A cysteine in a surface loop marks this site on an OsmC family peroxiredoxin from Pseudomonadota, and around it the site spreads over strands and helices. The structures and binding effects described here all come from computation, and none has been measured.

The target sequence is: MEIKLKPKTFGPVFIHTDQQRTIRYGRSDDSVDQVAPPTDSPADTLLFSLGACIAISLQMQAEKNEITLDAFQVQVTSKKAEDLPNRFDCFEVLIPRSIFEDSEFAESLLRSAKSICTVSNTLNAEVTLTLI

The binder is a nanobody, which starts as: EVQLAESGGGLVEPGGSLRLSCAASGRTFSKITMGWGRQAPGKQRELVATINRFGFTYYVDSVKGRFTISRDNAKNTVYLQMNSLKPEDTAVYYCNAPKGLYGDRFYESWGQGTQVTVSS

Modelled complex:
Amino acid sequence: MEIKLKPKTFGPVFIHTDQQRTIRYGRSDDSVDQVAPPTDSPADTLLFSLGACIAISLQMQAEKNEITLDAFQVQVTSKKAEDLPNRFDCFEVLIPRSIFEDSEFAESLLRSAKSICTVSNTLNAEVTLTLI
Amino acid sequence: EVQLAESGGGLVEPGGSLRLSCAASGRTFSKITMGWGRQAPGKQRELVATINRFGFTYYVDSVKGRFTISRDNAKNTVYLQMNSLKPEDTAVYYCNAPKGLYGDRFYESWGQGTQVTVSS
């Protein structure tokens, strides 16, 4: 991989949740078992907070609609803005499509979860939710 | 809201390589995640690889280490380099913009598909 002139990126970070809204954190998709975010990167901590907020909001909205979601994990990435001041440009949250029964339910749940996610709504940057 | 056209499929021997290309049209290509899916005969379509607008990639386990997805935002093109091909990779490969909430719009796009056959 050429590293010359690549924009600075952030993440990926991984957040796992279940029906009890237990949250686990990790920096590798096969090792998402920590009870707290690592303390060595404020940038990663913000990504972890965003991912946890989205994951919890999905569980909350599913519960409100009397739907049980299987345990799942989300991935968060971002990129540094190309201009000053230093800031995140935007965020992408990857969510497994397999937890949703169909497209209409997925759209409804994603919209309602994003609507109630305090962290996402507080950030002055776009947050995209992508199903994988 | 992108229109997608794949090319580069064909017949190849086991162990061989192919590079698929997907030409995209629409103003939002550089702002969305792109990917490839495939559908083998008698099977459901499955995701193969994605690459987001920042260049982060995701691969299903069955292709990790063999396939590489890349994108060229200036050319509105996404590529799938497929190495060490196996007969089980035989499928119609589709360029894809994965379903997601992009701003206030929820959508997914698929191309028409290109056949990849890894012959015994």
């Amino acid at each position: 991989m050429e590293i010359k002139l690549k924009p600075k990126t952030f993440g990926p970070v991984f957040i796992h949740t279940d029906q009890q809204r237990t949250i686990r954190y990790g920096r590798s998709d096969d090792s998402v078992d920590q009870v707290a975010p690592p303390t060595d990167s404020p940038a990663d901590t913000l990504l972890f907070s965003l991912g946890a907020c989205i994951a919890i909001s999905l569980q909350m909205q599913a519960e409100k609609n009397e739907i049980t979601l299987d345990a799942f994990q989300v991935q968060v990435t971002s990129k540094k803005a190309e201009d000053l001041p230093n800031r995140f440009d935007c965020f992408e949250v990857l969510i497994p499509r397999s937890i949703f029964e169909d497209s209409e339910f997925a759209e409804s749940l994603l919209r309602s979860a994003k609507s109630i996610c305090t962290v996402s709504n507080t950030l002055n940057a776009e947050v995209t939710l992508t199903l994988i | 809201e992108v229109q997608l056209a794949e090319s580069g499929g064909g017949l190849v021997e086991p162990g061989g390589s192919l590079r698929l290309s997907c030409a995209a049209s629409g103003r939002t290509f550089s702002k969305i995640t792109m990917g490839w899916g495939r559908q083998a005969p008698g099977k459901q379509r499955e995701l193969v690889a994605t690459i987001n607008r920042f260049g982060f990639t995701y691969y299903v386990d069955s292709v990790k280490g063999r396939f590489t997805i890349s994108r060229d935002n200036a050319k509105n093109t996404v590529y799938l380099q497929m190495n060490s091909l196996k007969p089980e990779d035989t499928a119609v490969y589709y360029c894809n913009a994965p379903k997601g909430l992009y701003g206030d719009r929820f959508y997914e796009s698929w191309g028409q598909g290109t056949q990849v056959t890894v012959s015994s």

Residues are numbered sequentially along each chain, not by an antibody scheme. Each mutant carries one edit and is compared with the template, the best design up to that point.

## E108L in CDR3

The binder's E108 forms a salt bridge with target R97. The binder with E108L is predicted to underperform the template by a wide margin, and no reliable pose emerges. Leucine cannot pair with arginine, so the missing charge may be responsible.

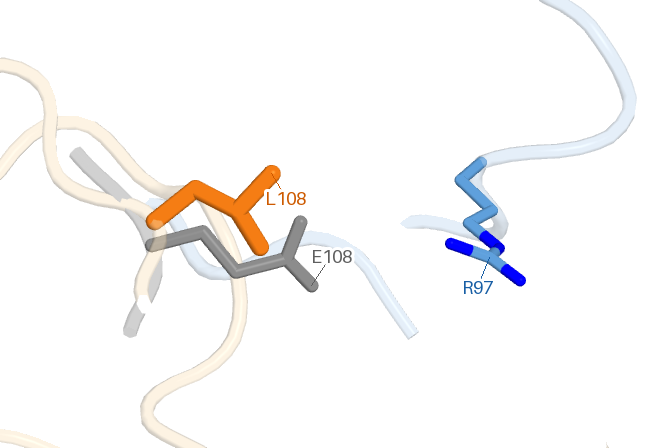
E108L beside target R97, with the old side chain gray, the new one orange and target residues blue. In every panel, a dashed line is a polar contact in that particular model; the text goes by what most predictions agree on, which may be fewer bonds.

## F54G in CDR2

F54 lies against target S78, K79 and C90. The modelled interaction of the F54G variant gains strength, making it the new template. Glycine only grazes target T9 and K79, but the neighboring binder residue R53 gains a salt bridge to target D89, while binder K64 loses one to target D29. Removing the ring may give R53 room to settle.

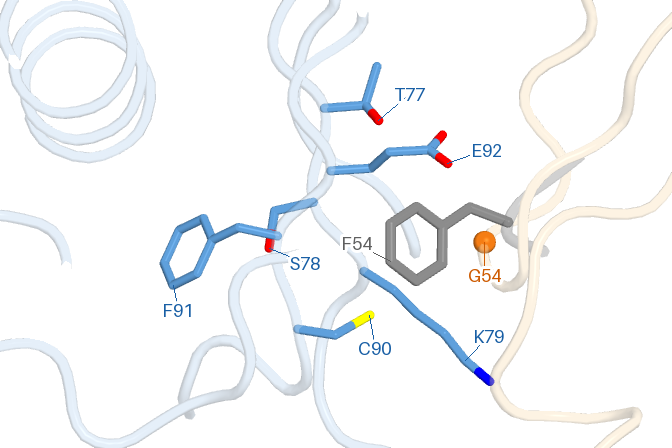
F54G near target S78, K79 and C90.

## Y102F in CDR3

Y102 rests on target T128. Y102F is predicted to impair binding. Phenylalanine keeps that contact, but the bridge from binder E108 to target R97 disappears. A ring without its hydroxyl may suit this polar patch less well.

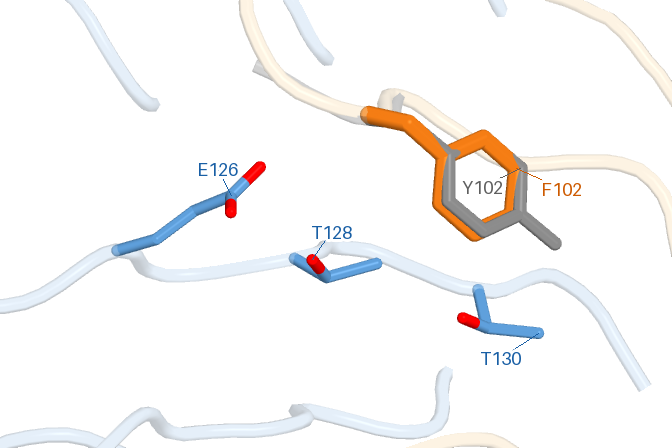
Y102F with target E126, T128 and T130.

## Y102S in CDR3

Serine now replaces the same tyrosine on target T128. Y102S leaves the predicted hold about as it was, so the template stays. Serine hydrogen-bonds to target E126 and T128, and binder K99 gains a salt bridge to target E107. Losses elsewhere, including the bridge to target R97, may cancel these gains.

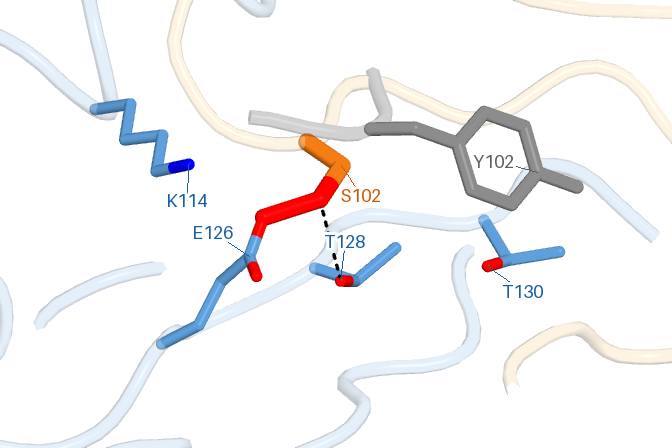
Y102S with target K114, E126, T128 and T130.

## L101E in CDR3

L101 nestles among target L110, R111, K114 and L129, and its backbone hydrogen-bonds to that of L129. L101E strongly disfavors binding in the model, which finds no dependable pose. Despite the positive charges nearby, this pocket probably needs a hydrophobic occupant for its leucines and the carbon stems of its basic residues.

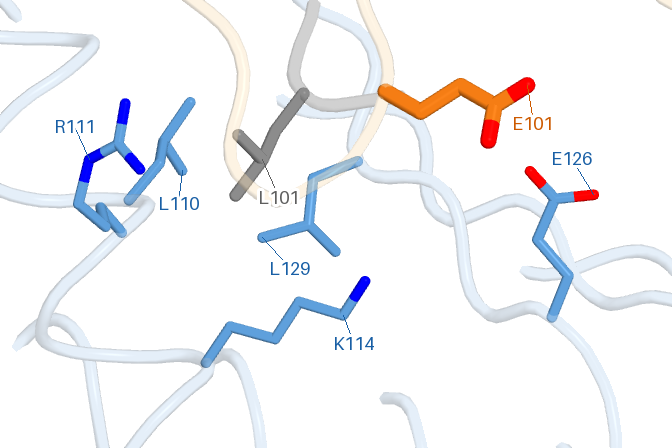
L101E among target L110, R111, K114 and L129.

## N52T in CDR2

N52 hydrogen-bonds to target T77 and E92. After N52T, the binder is expected to bind tighter, and this mutant becomes the template. Threonine gives up both bonds and only brushes target Q75 and L94, so the contacts do not explain the gain.

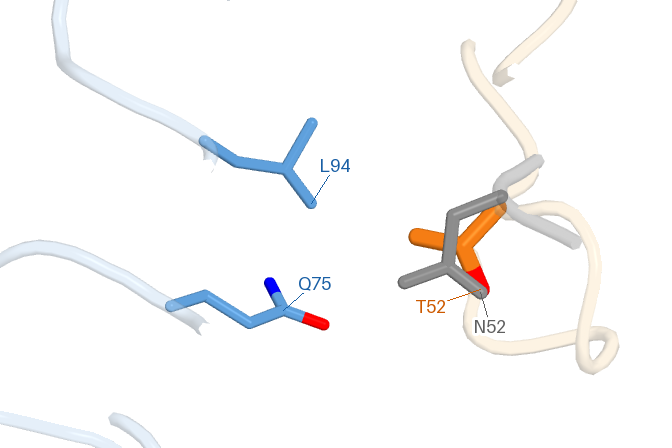
N52T near target Q75 and L94, with the old binder laid onto the new pose.

## G100D in CDR3

G100 skims the target strand at L129, T130 and L131. The binder with G100D is predicted to fall far short of the template, with no convincing pose. Binder residues on either side pair their backbones with this strand, probably leaving little room for a carboxylate.

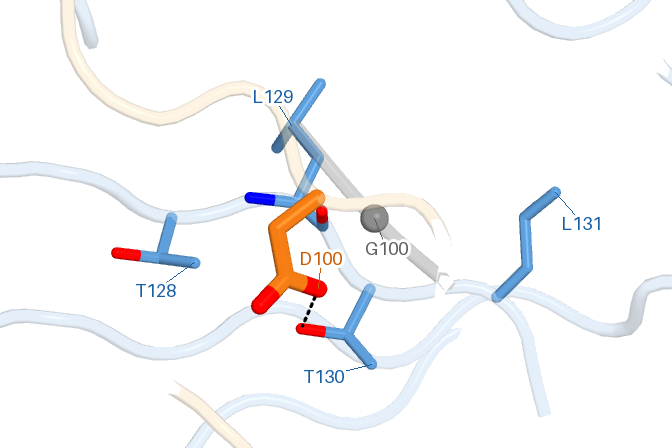
G100D beside target T128, L129, T130 and L131.

## G54H in CDR2

The template's G54 makes only faint contact with target T9. The computed interaction of the G54H variant loses much of its strength. Histidine hydrogen-bonds to target T77 and presses on S78, K79 and C90, much where phenylalanine sat. However, binder K31, T33 and R53 lose some contacts, even as the last two gain others. A ring here seems to disturb its neighbors more than it contributes.

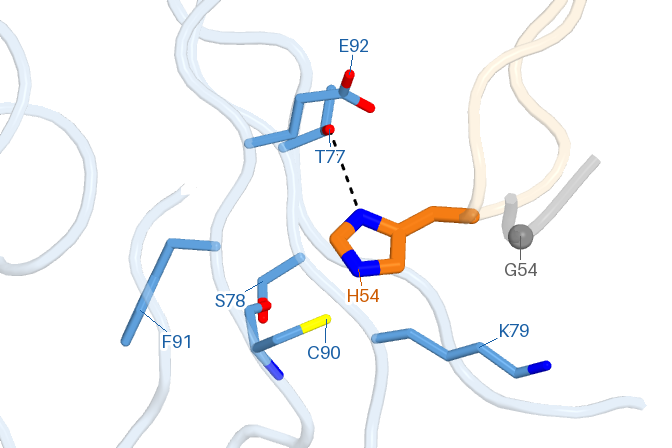
G54H near target T77, S78, K79 and C90, with the old binder laid onto the new pose.

## Y102N in CDR3

The template still has Y102 against target T128. Y102N probably impairs binding, according to the prediction. Asparagine touches T128 without forming serine's hydrogen bonds, and binder Y58 and P98 lose contact with target I132 and T130. Polarity alone appears insufficient.

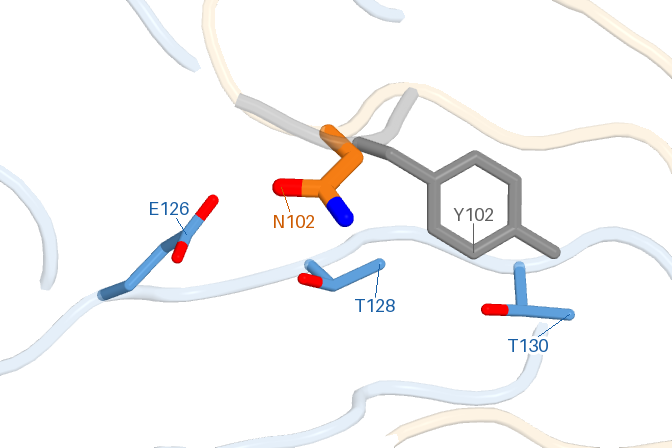
Y102N with target E126, T128 and T130.

## G100S in CDR3

Serine is tried at G100, which lightly touches target L129 through L131. G100S leaves the modelled hold essentially unchanged and is not kept. Serine hydrogen-bonds to target T130, while contacts elsewhere come and go. A small neutral side chain seems to fit where aspartate does not.

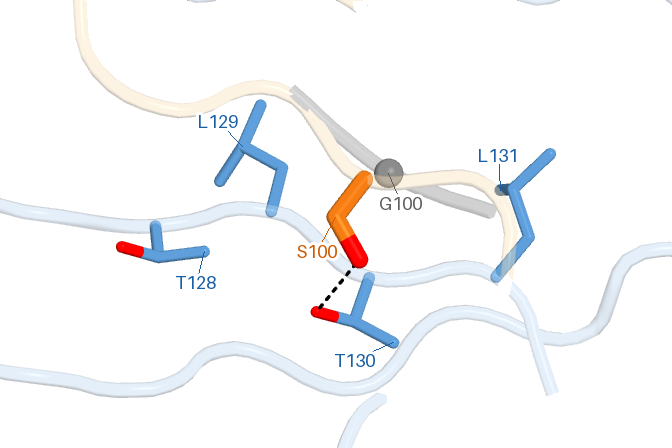
G100S beside target T128, L129, T130 and L131.

## K99Y in CDR3

K99 hydrogen-bonds to target S103 and pairs its backbone with target L131. K99Y is computed to disfavor binding. Tyrosine preserves the backbone pairing and leans on both residues, but the hydrogen bond to S103 is gone. A flexible amine probably serves better here, close to the acidic target residue E107.

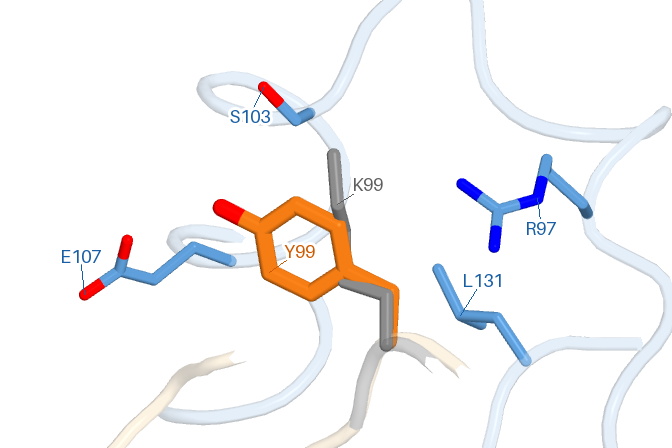
K99Y with target R97, S103, E107 and L131.

## Y102D in CDR3

Aspartate takes the place of Y102 on target T128. After Y102D, the binder is expected to bind more loosely. Aspartate does hydrogen-bond to T128, but it brings a negative charge close to target E126, and repulsion likely outweighs the new bond.

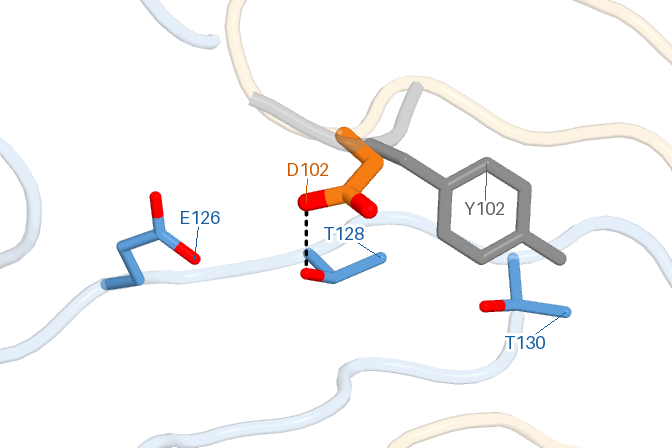
Y102D with target E126, T128 and T130.

## S30L in CDR1

S30 has no lasting contact with the target. The binder with S30L roughly matches the template in predicted binding and is set aside. Leucine makes no stable contact either, so its extra hydrophobic surface presumably goes unused.

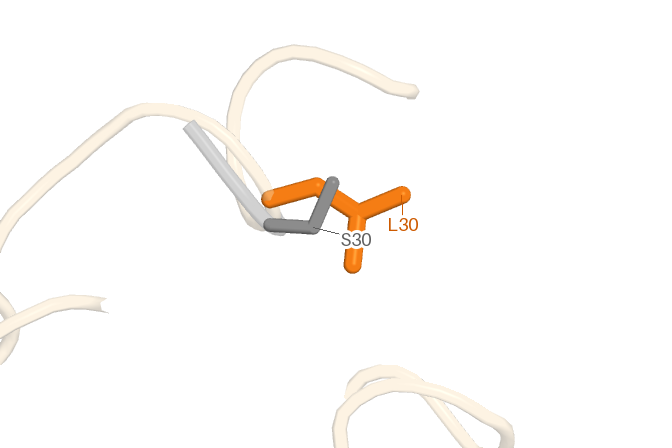
S30L, with no target residue near enough to draw.

## Y102S with T52 in place

Serine again replaces Y102 on target T128, now in a template that includes N52T. The predicted interaction of this Y102S variant gains strength, and it becomes the template. As before, serine hydrogen-bonds to target E126 and T128, and binder K99 forms a salt bridge with target E107. A short hydroxyl can reach both polar partners without charge repulsion. This time binder F56 also gains contact with target D29, while binder Y58 loses Q75 and I132. The earlier neutral result suggests that the benefit depends on the rest of the binder.

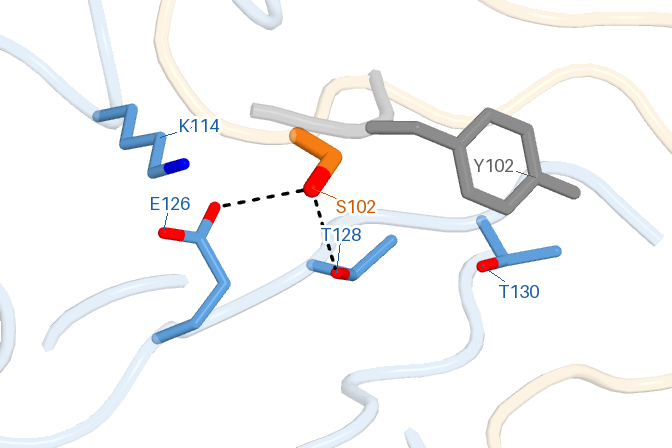
Y102S with target K114, E126, T128 and T130.

## L101I in CDR3

L101 fills the space between target L110, R111, K114 and L129. L101I is predicted to impair binding. Isoleucine keeps the backbone pairing and the other pocket contacts but misses L110. Its branch lies nearer the backbone, which probably shortens its reach into the pocket.

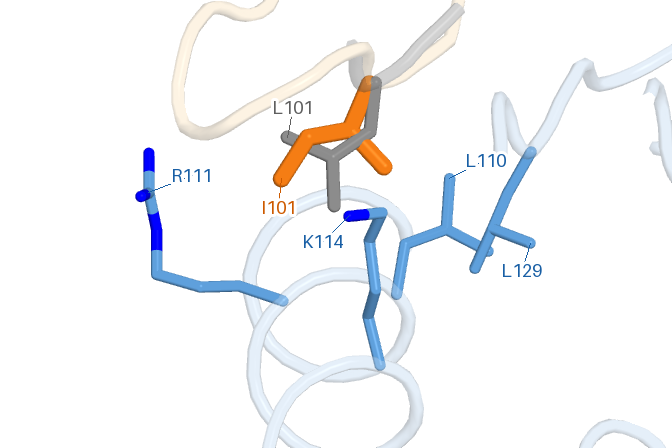
L101I among target L110, R111, K114 and L129.

## L101R in CDR3

Arginine is placed at L101, in the same target pocket. L101R leaves the computed hold far looser. The backbone pairing survives, but the side chain packs only against target K114 and puts positive charge near both R111 and K114. Repulsion probably compounds the loss of hydrophobic packing.

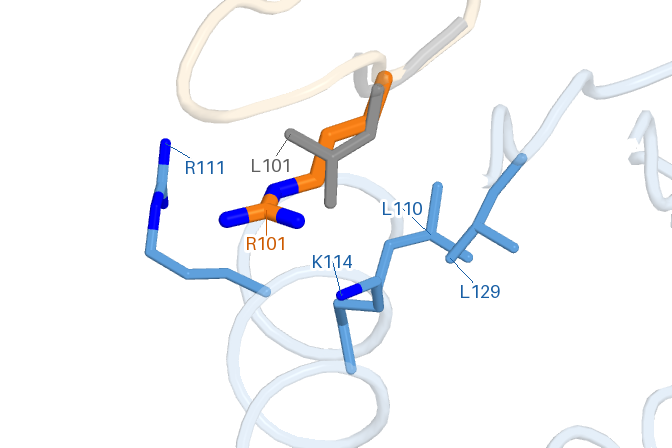
L101R among target L110, R111, K114 and L129.

## F106Y in CDR3

F106 lies along a target helix, on E107, L110 and R111. F106Y strongly disfavors binding in the model. The added hydroxyl bonds to the backbone of target S103, but the ring loses L110 and R111. Accommodating that hydroxyl may pull the ring off its hydrophobic seat.

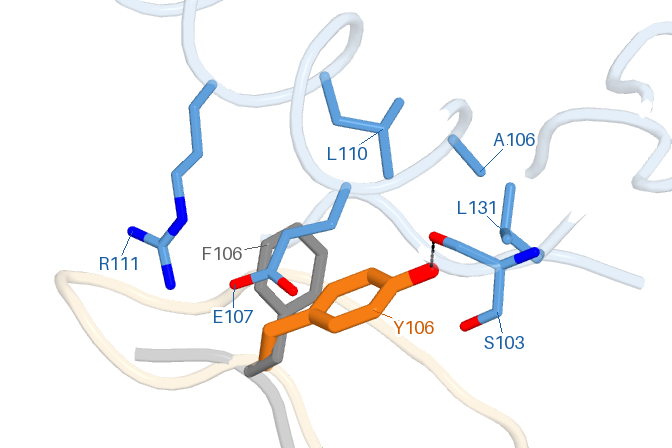
F106Y near target S103, E107, L110 and R111.

## P98E in CDR3

P98 sits in light contact with target T130 and L131. After P98E, the binder is expected to bind far more loosely. Glutamate finds no steady partner, the pose shifts, and binder T33 loses its hydrogen bonds to target E92. Proline's rigidity may help position the loop.

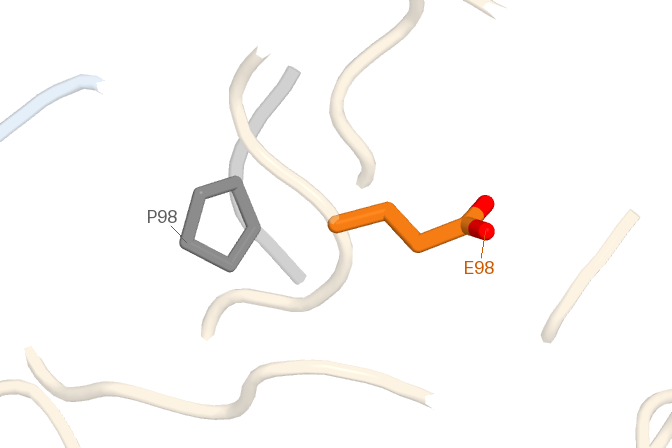
P98E, with the old binder laid onto the new pose and no target residue near enough to draw.

## What the target wants

The best design carries N52T, F54G and Y102S. It is predicted to bind far better than the start, with a confidently modelled interface.

Its sequence is: EVQLAESGGGLVEPGGSLRLSCAASGRTFSKITMGWGRQAPGKQRELVATITRGGFTYYVDSVKGRFTISRDNAKNTVYLQMNSLKPEDTAVYYCNAPKGLSGDRFYESWGQGTQVTVSS

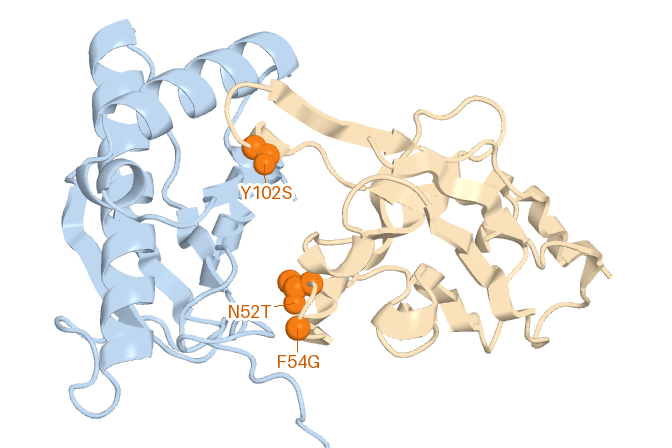
The final complex, with the target pale blue, the binder pale orange and the side chains that differ from the start as orange spheres.

The predictions favor a CDR3 that pairs its backbone with target L129 and L131. They prefer leucine at binder position 101 and phenylalanine at 106, both packed against target L110 and R111. Around this core, lysine at 99 reaches target S103 and E107, and serine at 102, in the final background, bonds to target E126 and T128. Proline at 98, glycine or serine at 100, and glutamate at 108 fare best among the residues tried, although the last one's salt bridge is not among the final contacts.

In CDR2, the predictions favor threonine at 52 and glycine at 54, with R53 pairing with target D89 and F56 resting on target P12, F14, D29 and Q75. From CDR1, K31 touches target C90 and T33 bonds to target E92.

They argue against a ring at 54, either charge or isoleucine at 101, acids at 98, 100 or 102, and tyrosine at 99 or 106. A new hydrogen bond appears to be a poor trade when it brings like charges together or displaces hydrophobic packing.